An exposed β-sheet poses a mixed chemical problem. Its hydrophobic side chains offer a surface to cover, but among them lie carboxylates and backbone groups that need new partners once water is displaced. The target here, a DUF600 family protein from Ruminococcus, presented such a site, with aromatic and aliphatic residues on its strands and acidic loops alongside.

Target sequence: MRFTVDEIIAGWLNVTFDMGSDVFCILATDVWKTDSARQLIKACSDALSGDGSFYAVLDNEPGAWAVEINGSGLFKIYLSKEDLKGAFDKDKCEEAFAAQTDLKQLAAEIYGAFKPYSEGESRREYENEWMPFPDDEFNELGRKLGVI

Starting minibinder, 94 residues: MTEEELNELLDSLSDKPDEYSVEASSLLRDADTSDPEIREALIEYLKAVSKEIVEDMDIADQNADPKNYKAKRVLEKGMLFIAFLDKAIARLEQ

Co-folded model of the target and the binder:
């Protein structure tokens, strides 16, 4: 499993979930002010610390994608033809993918993909093209992974 | 091109990245890319998808008012998806 931040430009956050057998290109919009990067980082952090499922919404134009990250390692990708506007609603979604994952590895991939944007010129570019970098959520995830 | 035709094209273009992301995922799941014939067929499929999107984007760009916000966002989304397809093709060609 691999996760990459492919590009951040003009209020689009372009990410790839490479699950091996399946590869998903997701283009998240800022139009609804949904901070998909913050939600994704927070979902990883919450799943490492607790039982149950946590969600990130990647709003699109139109519709949305969403991911579910479970403390057991279950990972799901959803697609919705309807706008979610930052709030997961399972009734609007169709499941596009589901797999059992190594939760710590999944979380480490997501952490590592955003780490270059945490400081320096890349941070300025991130904040100019997207939203403020989610320091609190990012640092909490780093602590839970034992890398800070 | 009429305004209605342009809006239909823009709606179609805005859906293609999501549709092809699901389709490409399915093809990669089912395909044995270590088989040269299957890998080559997948490469040609991705190239055809990219060409279709680029051609439709060119038509939309030629017909949309520079101030058309919907067209601007659809074209930005399309360009990002084309970059993804180019990377996927390059990976398969290695």
């Amino acid at each position: 499993m691999r996760f990459t931040v492919d590009e951040i430009i003009a209020g689009w956050l372009n990410v790839t979930f490479d699950m091996g057998s399946d590869v998903f290109c997701i283009l998240a919009t800022d139009v609804w002010k949904t901070d998909s990067a913050r939600q994704l980082i927070k979902a990883c952090s919450d799943a490492l610390s607790g039982d149950g499922s946590f969600y990130a919404v990647l709003d699109n134009e139109p519709g949305a994608w969403a991911v579910e990250i479970n403390g057991s390692g279950l990972f799901k990708i959803y697609l919705s033809k309807e706008d979610l506007k930052g709030a997961f609603d399972k009734d609007k979604c169709e499941e596009a993918f589901a797999a059992q994952t190594d939760l710590k590895q999944l979380a480490a991939e997501i952490y590592g993909a955003f780490k270059p944007y945490s400081e320096g010129e890349s941070r300025r570019e991130y904040e100019n093209e997207w939203m403020p970098f989610p320091d609190d959520e990012f640092n909490e995830l780093g602590r839970k992974l034992g890398v800070i | 091109m009429t305004e209605e035709e342009l809006n239909e094209l823009l709606d179609s273009l805005s859906d293609k990245p999501d549709e092809y992301s699901v389709e490409a995922s399915s093809l990669l799941r089912d395909a044995d890319t270590s088989d040269p014939e299957i890998r080559e067929a997948l490469i040609e499929y991705l190239k055809a998808v990219s060409k279709e999107i680029v051609e439709d984007m060119d038509i939309a760009d030629q017909n949309a008012d520079p101030k058309n916000y919907k067209a601007k966002r659809v074209l930005e989304k399309g360009m990002l998806f084309i970059a993804f397809l180019d990377k996927a093709i390059a990976r398969l060609e290695q």

The binder met the sheet with helices 1 and 3. All structures and binding changes described here were computed predictions, not measurements. Each candidate was made from the best design so far, called the parent sequence, and replaced it only if predicted to bind better.

The first candidate carried E76->D, K77->P and L80->M in helix 3. E76 had hydrogen-bonded to target W12, K77 had reached across target W12 and L27 to N60 and the E61 backbone, and L80 had covered target E7, I9, W12 and L27. As a result of these mutations, predicted affinity fell sharply. No reliable complex emerged. Proline, which lacks an amide hydrogen, may have disrupted the helix, although its effect was not isolated.

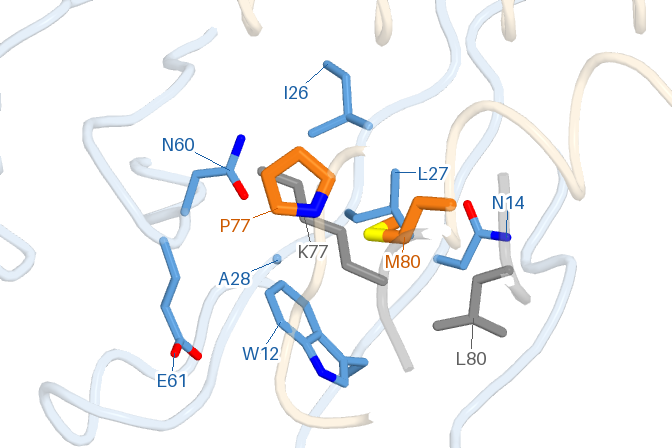
L80->M and K77->P overlaid on the parent pose near target W12, L27 and N60, with old side chains gray, new ones orange and target residues blue. The close-ups each come from a single predicted structure, whose polar contacts are dashed; the text follows the consensus of the predictions, so the two can differ.

The second candidate combined D15->S and A24->V in helix 1 with S50->R in helix 2. D15 had grazed target P62, and the others had no lasting contact. This variant was predicted to associate more readily, and it became the parent sequence. S15 still only grazed the proline, while binder K87 gained a salt bridge to target D6 and binder D18 stopped resting against target W65. Shedding negative charge may have suited the acidic target, but the local contacts offered no explanation.

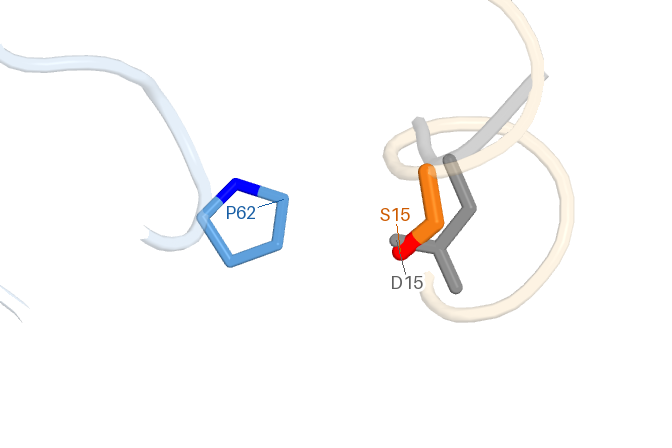
D15->S beside target P62.

Next came L28->I, E76->K and L80->F. L28 had lain against target V23, E76 against target W12, and L80 across the patch around that tryptophan. With these introduced, the computed verdict was severe impairment. I28 merely brushed target S21, K76 touched target I9 and W12 without the hydrogen bond, and F80 kept leucine's partners while binder F81 lost target C25. Lysine cannot accept the indole's hydrogen bond, and the bulkier ring may have shifted the helix.

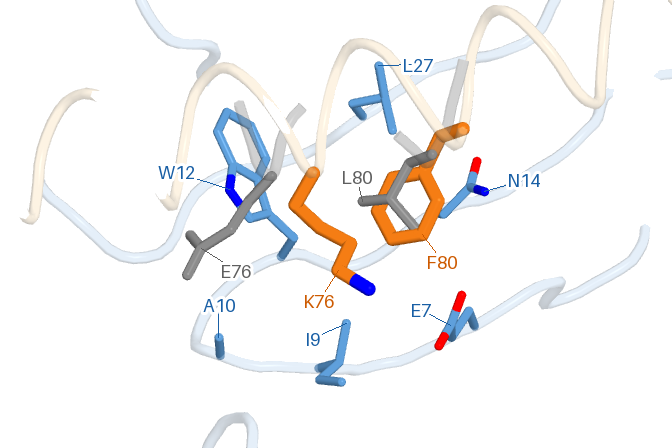
L80->F and E76->K against target I9, W12 and L27.

S14->L and Y69->M altered residues that skimmed the target's loops, while R73->Y replaced an arginine that hydrogen-bonded to target T29 and the A10 and G11 backbone and formed salt bridges with target D30 and E61. Given these mutations, the model expected greatly diminished binding. It could not place the binder with confidence, plausibly because tyrosine has neither the charge nor the multiple donors of a guanidinium group.

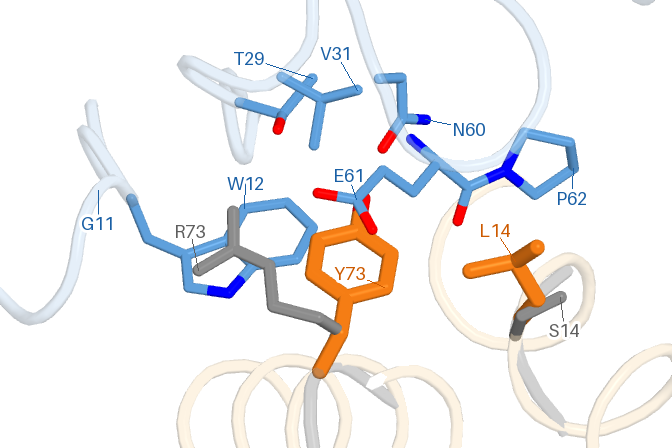
R73->Y and S14->L overlaid on the parent pose near target T29, E61 and P62.

Another candidate joined D18->G, E76->D and F81->L. Binder D18 had hydrogen-bonded to target N60 and W65, E76 to target W12, and F81 had rested on target C25. Benchmarked against the parent sequence, it ranked far lower for predicted binding. G18 and D76 kept only glancing contacts, and L81 had no steady partner. All three replacements were smaller and apparently fell short of the target.

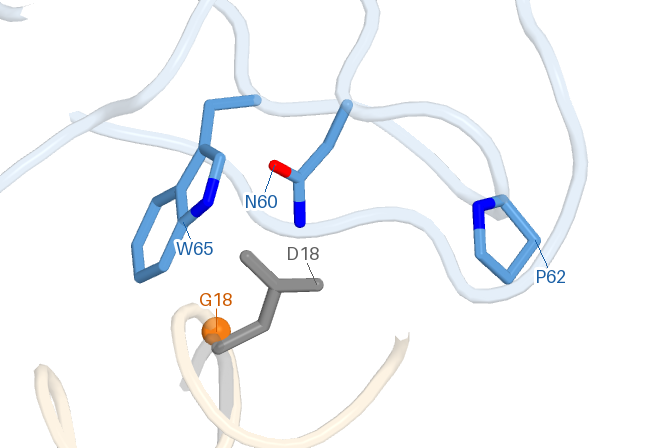
D18->G near target N60, P62 and W65.

E76->D then appeared with S15->M and R91->Y. Alongside the bond from E76 to target W12, S15 had skimmed target P62 and R91 had formed a salt bridge with target D18. When evaluated, the combination hurt predicted binding. M15 settled against the proline, but Y91 lost the bridge and D76 again scarcely reached the tryptophan. The milder loss suggested that E76->D had not been the preceding candidate's only liability.

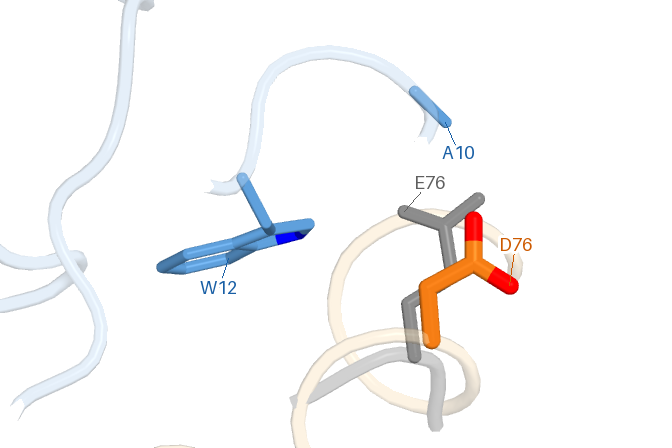
E76->D beside target A10 and W12.

D18->Y, R73->H and F84->M changed three separate contacts: with target N60 and W65, with the acidic loops, and with target V23 and C25, respectively. As a result, modelled affinity dropped steeply. The bound arrangement was uncertain. Histidine, shorter than arginine and mostly neutral, probably could not span the loops, though either accompanying mutation could have contributed.

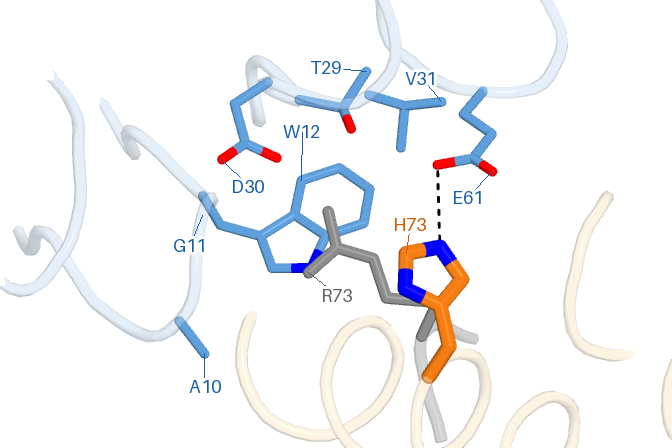
R73->H among target T29, D30 and E61.

The next candidate bore D18->N, F81->Y and K87->N, at residues that had engaged target N60 and W65, C25, and D6, respectively. It was predicted to associate far less readily than the parent sequence. N18 held target N60 but exchanged W65 for the P62 backbone, Y81 only brushed target L27, and N87 lost the salt bridge. Binder E76 also left target W12, suggesting that the disturbance spread beyond the mutated sites.

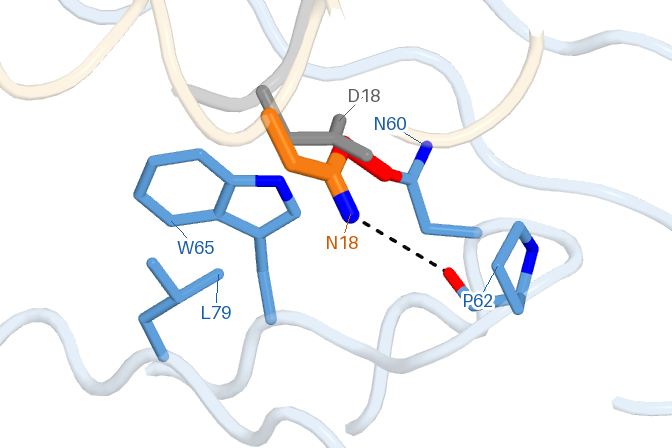
D18->N near target N60, P62 and W65.

S21->P, R73->V and K77->E followed. Binder S21 had touched target W65 and hydrogen-bonded to the target's C25 backbone, while both basic residues had engaged the loop bearing target E61. Once these were introduced, the predicted verdict was a heavy loss of binding. No dependable pose remained. Likely causes were a proline within helix 1 and the replacement of two positive charges by one negative charge beside acidic loops.

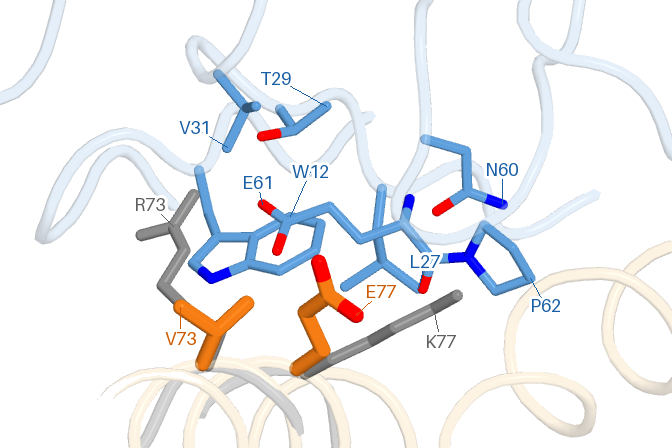
R73->V and K77->E overlaid on the parent pose near target W12, N60 and E61.

S25->F, L28->Q and L80->H were tried together. S25 had hydrogen-bonded to target D22 and the V23 backbone, and the leucines had covered target V23 and the W12 patch. For this set, the model expected much weaker binding. It found no convincing complex. Phenylalanine could not supply serine's hydroxyl, and a polar imidazole was probably a poor cover for target I9 and L27.

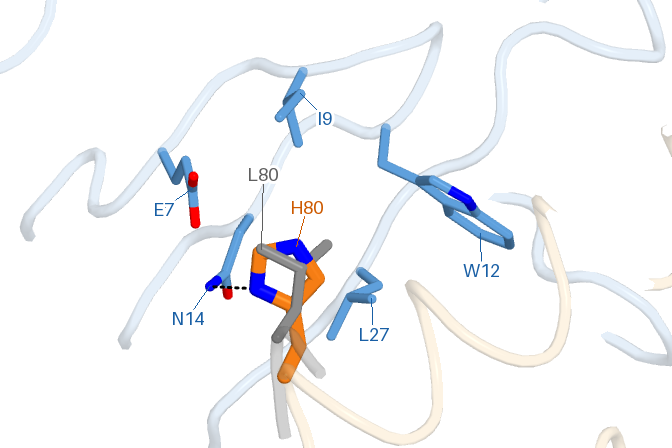
L80->H facing target I9, W12 and L27.

L28->M, R73->S and L80->Y changed the same leucines, over target V23 and W12, along with the arginine between target D30 and E61. Against the parent sequence, this candidate ranked far lower in computed binding. Its placement was unresolved. Serine presumably left the loop carboxylates unpaired, and tyrosine may have been too large for leucine's place.

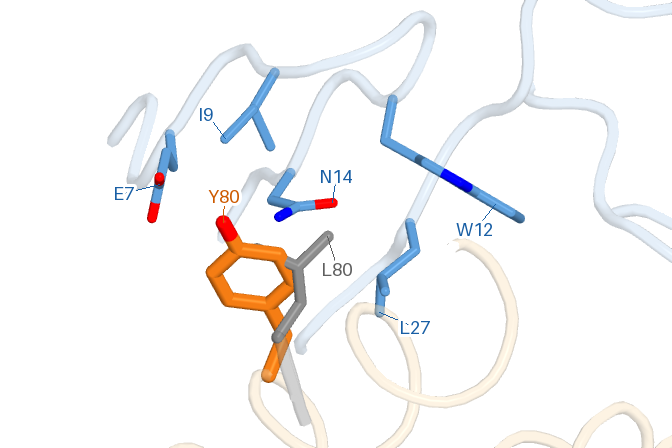
L80->Y facing target I9, W12, N14 and L27.

In the candidate with L28->Y, R73->Q and F84->I, the mutations fell on two residues that had shared target V23 and on the loop-binding arginine. On evaluation, they badly hurt predicted binding. No trustworthy contacts could be read. Glutamine can donate hydrogen bonds but cannot form salt bridges, so the result was consistent with a need for charge at binder position 73.

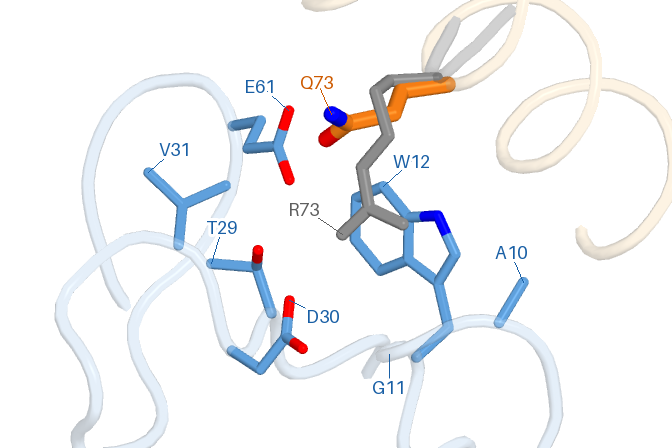
R73->Q overlaid on the parent pose near target T29, D30 and E61.

L9->F, E19->R and V22->A all lay in helix 1. Of the original residues, only V22 had a steady partner, target W65. With these mutations, predicted affinity decreased greatly. None of the new side chains held a contact, binder S25 lost its bond to the target's V23 backbone, and binder E76 left target W12, although binder S14 gained a bond to the target's E61 backbone. Removing valine's methyl groups may have let the binder settle differently.

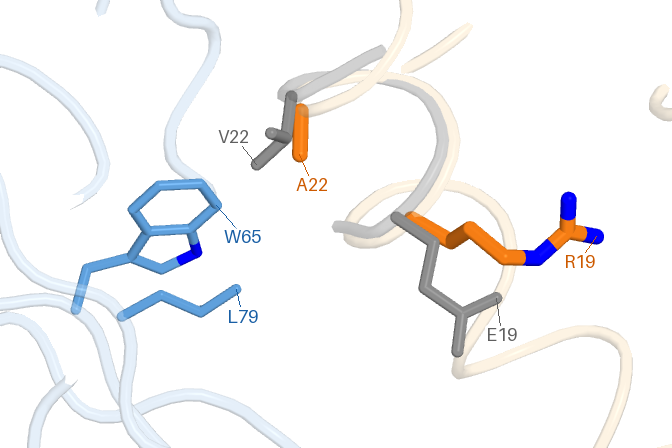
V22->A and E19->R near target W65 and L79.

R73->F, L80->M and R91->N ran along helix 3, replacing the partners of the target's acidic loops, W12 patch and D18. The variant was expected to associate much less readily than the parent sequence. It had no well-defined binding mode. Losing salt bridges at both ends of the helix's contact face was a likely cause, with methionine's share unknown.

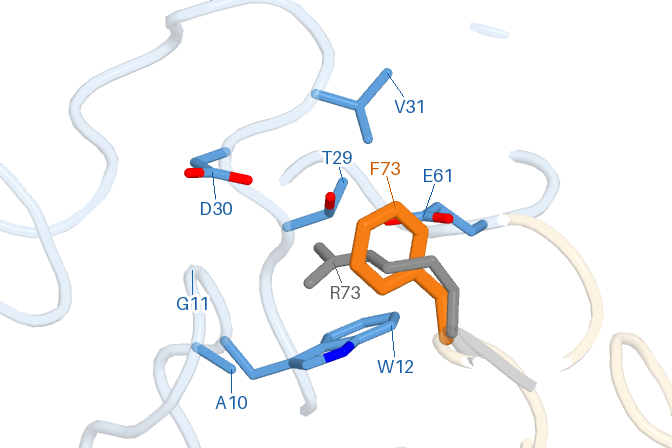
R73->F overlaid on the parent pose near target W12, D30 and E61.

V22->I, E23->K and L28->K came next. V22 had touched target W65 and L28 target V23, while E23 had no regular partner. With these introduced, the computed verdict was improvement, and the candidate became the parent sequence. I22 reached target F24 as well as W65, and binder D18 again rested against that tryptophan. K28 kept contact with target V23 and added a hydrogen bond to the target's G20 backbone, while K23 stayed free. Fuller aromatic contact, the new bond and added positive charge could each have helped.

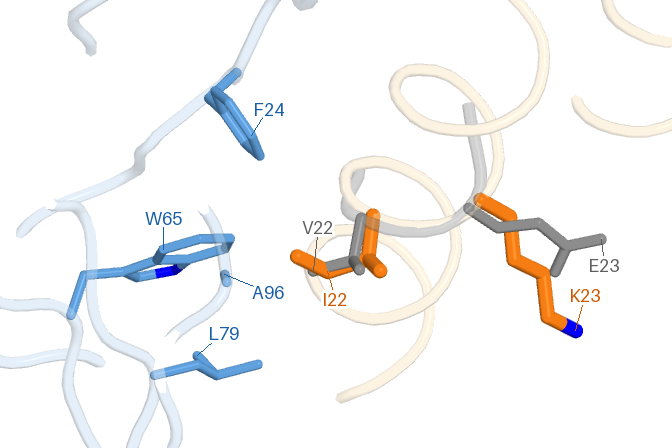
V22->I and E23->K near target F24 and W65.

On this parent sequence, S15->A, E76->Y and K77->N altered a faint contact with target P62 and the hydrogen bonds to target W12, N60 and E61. Given these mutations, the model expected sharply diminished binding. The binder's position was left in doubt. Asparagine probably lacked the reach to cross the sheet to the loop, and tyrosine may have crowded the tryptophan.

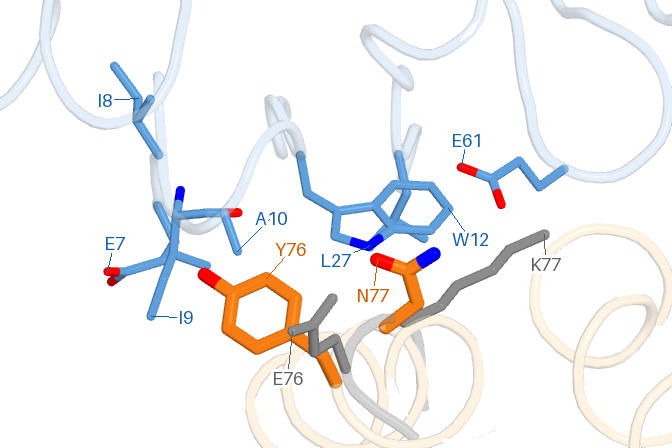
K77->N and E76->Y overlaid on the parent pose near target W12, L27 and E61.

S14->Y, E76->R and K77->G changed a residue that skimmed target E61 and P62, together with the same pair against target W12. Compared with the parent sequence, the candidate ranked far lower for predicted binding. No credible complex was obtained. Glycine removed the lysine side chain and may have loosened the helix, while arginine could not replace glutamate as a hydrogen-bond acceptor.

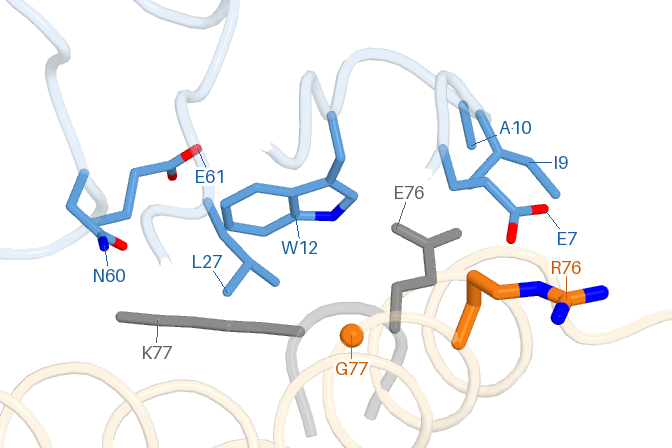
K77->G and E76->R near target W12, L27 and N60.

The best design overall carried D15->S, A24->V and S50->R together with V22->I, E23->K and L28->K. It was predicted to bind far better than the starting design, through a confidently modelled interface.

Final sequence: MTEEELNELLDSLSSKPDEYSIKVSSLKRDADTSDPEIREALIEYLKAVRKEIVEDMDIADQNADPKNYKAKRVLEKGMLFIAFLDKAIARLEQ

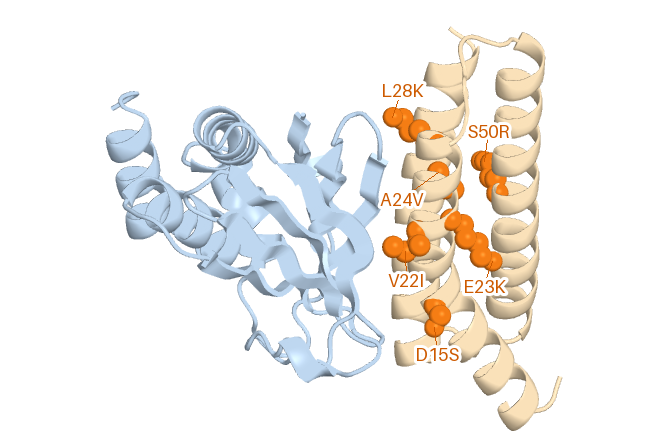
The final complex, with the target pale blue, the binder pale orange and side chains that differ from the start as orange spheres.

The predictions favored a binder whose helix 3 matched both the sheet and its loops. That meant arginine at 73 for target D30, E61 and nearby backbone groups, glutamate at 76 to reach target W12, and lysine at 77 to cross the sheet toward target N60. Leucine at 80 covered the target's I9, W12 and L27 patch, phenylalanines at 81 and 84 covered target C25, and K87 and R91 paired with target D6 and D18. On helix 1, the favored residues were aspartate at 18 for target N60 and W65, serines at 21 and 25 for the strand backbone, isoleucine at 22 for target F24 and W65, and lysine at 28 for target V23 and G20. Binder R29, never varied, paired with target D22.

The predictions disfavored candidates that replaced binder R73 or K77, put proline or glycine at helical contact positions, shortened side chains at 22, 76 or 81, or placed a ring at 80. Added positive charge accompanied both predicted gains, but appeared unsuitable at binder position 76. Because mutations always came in groups, these preferences for individual positions remained inferences.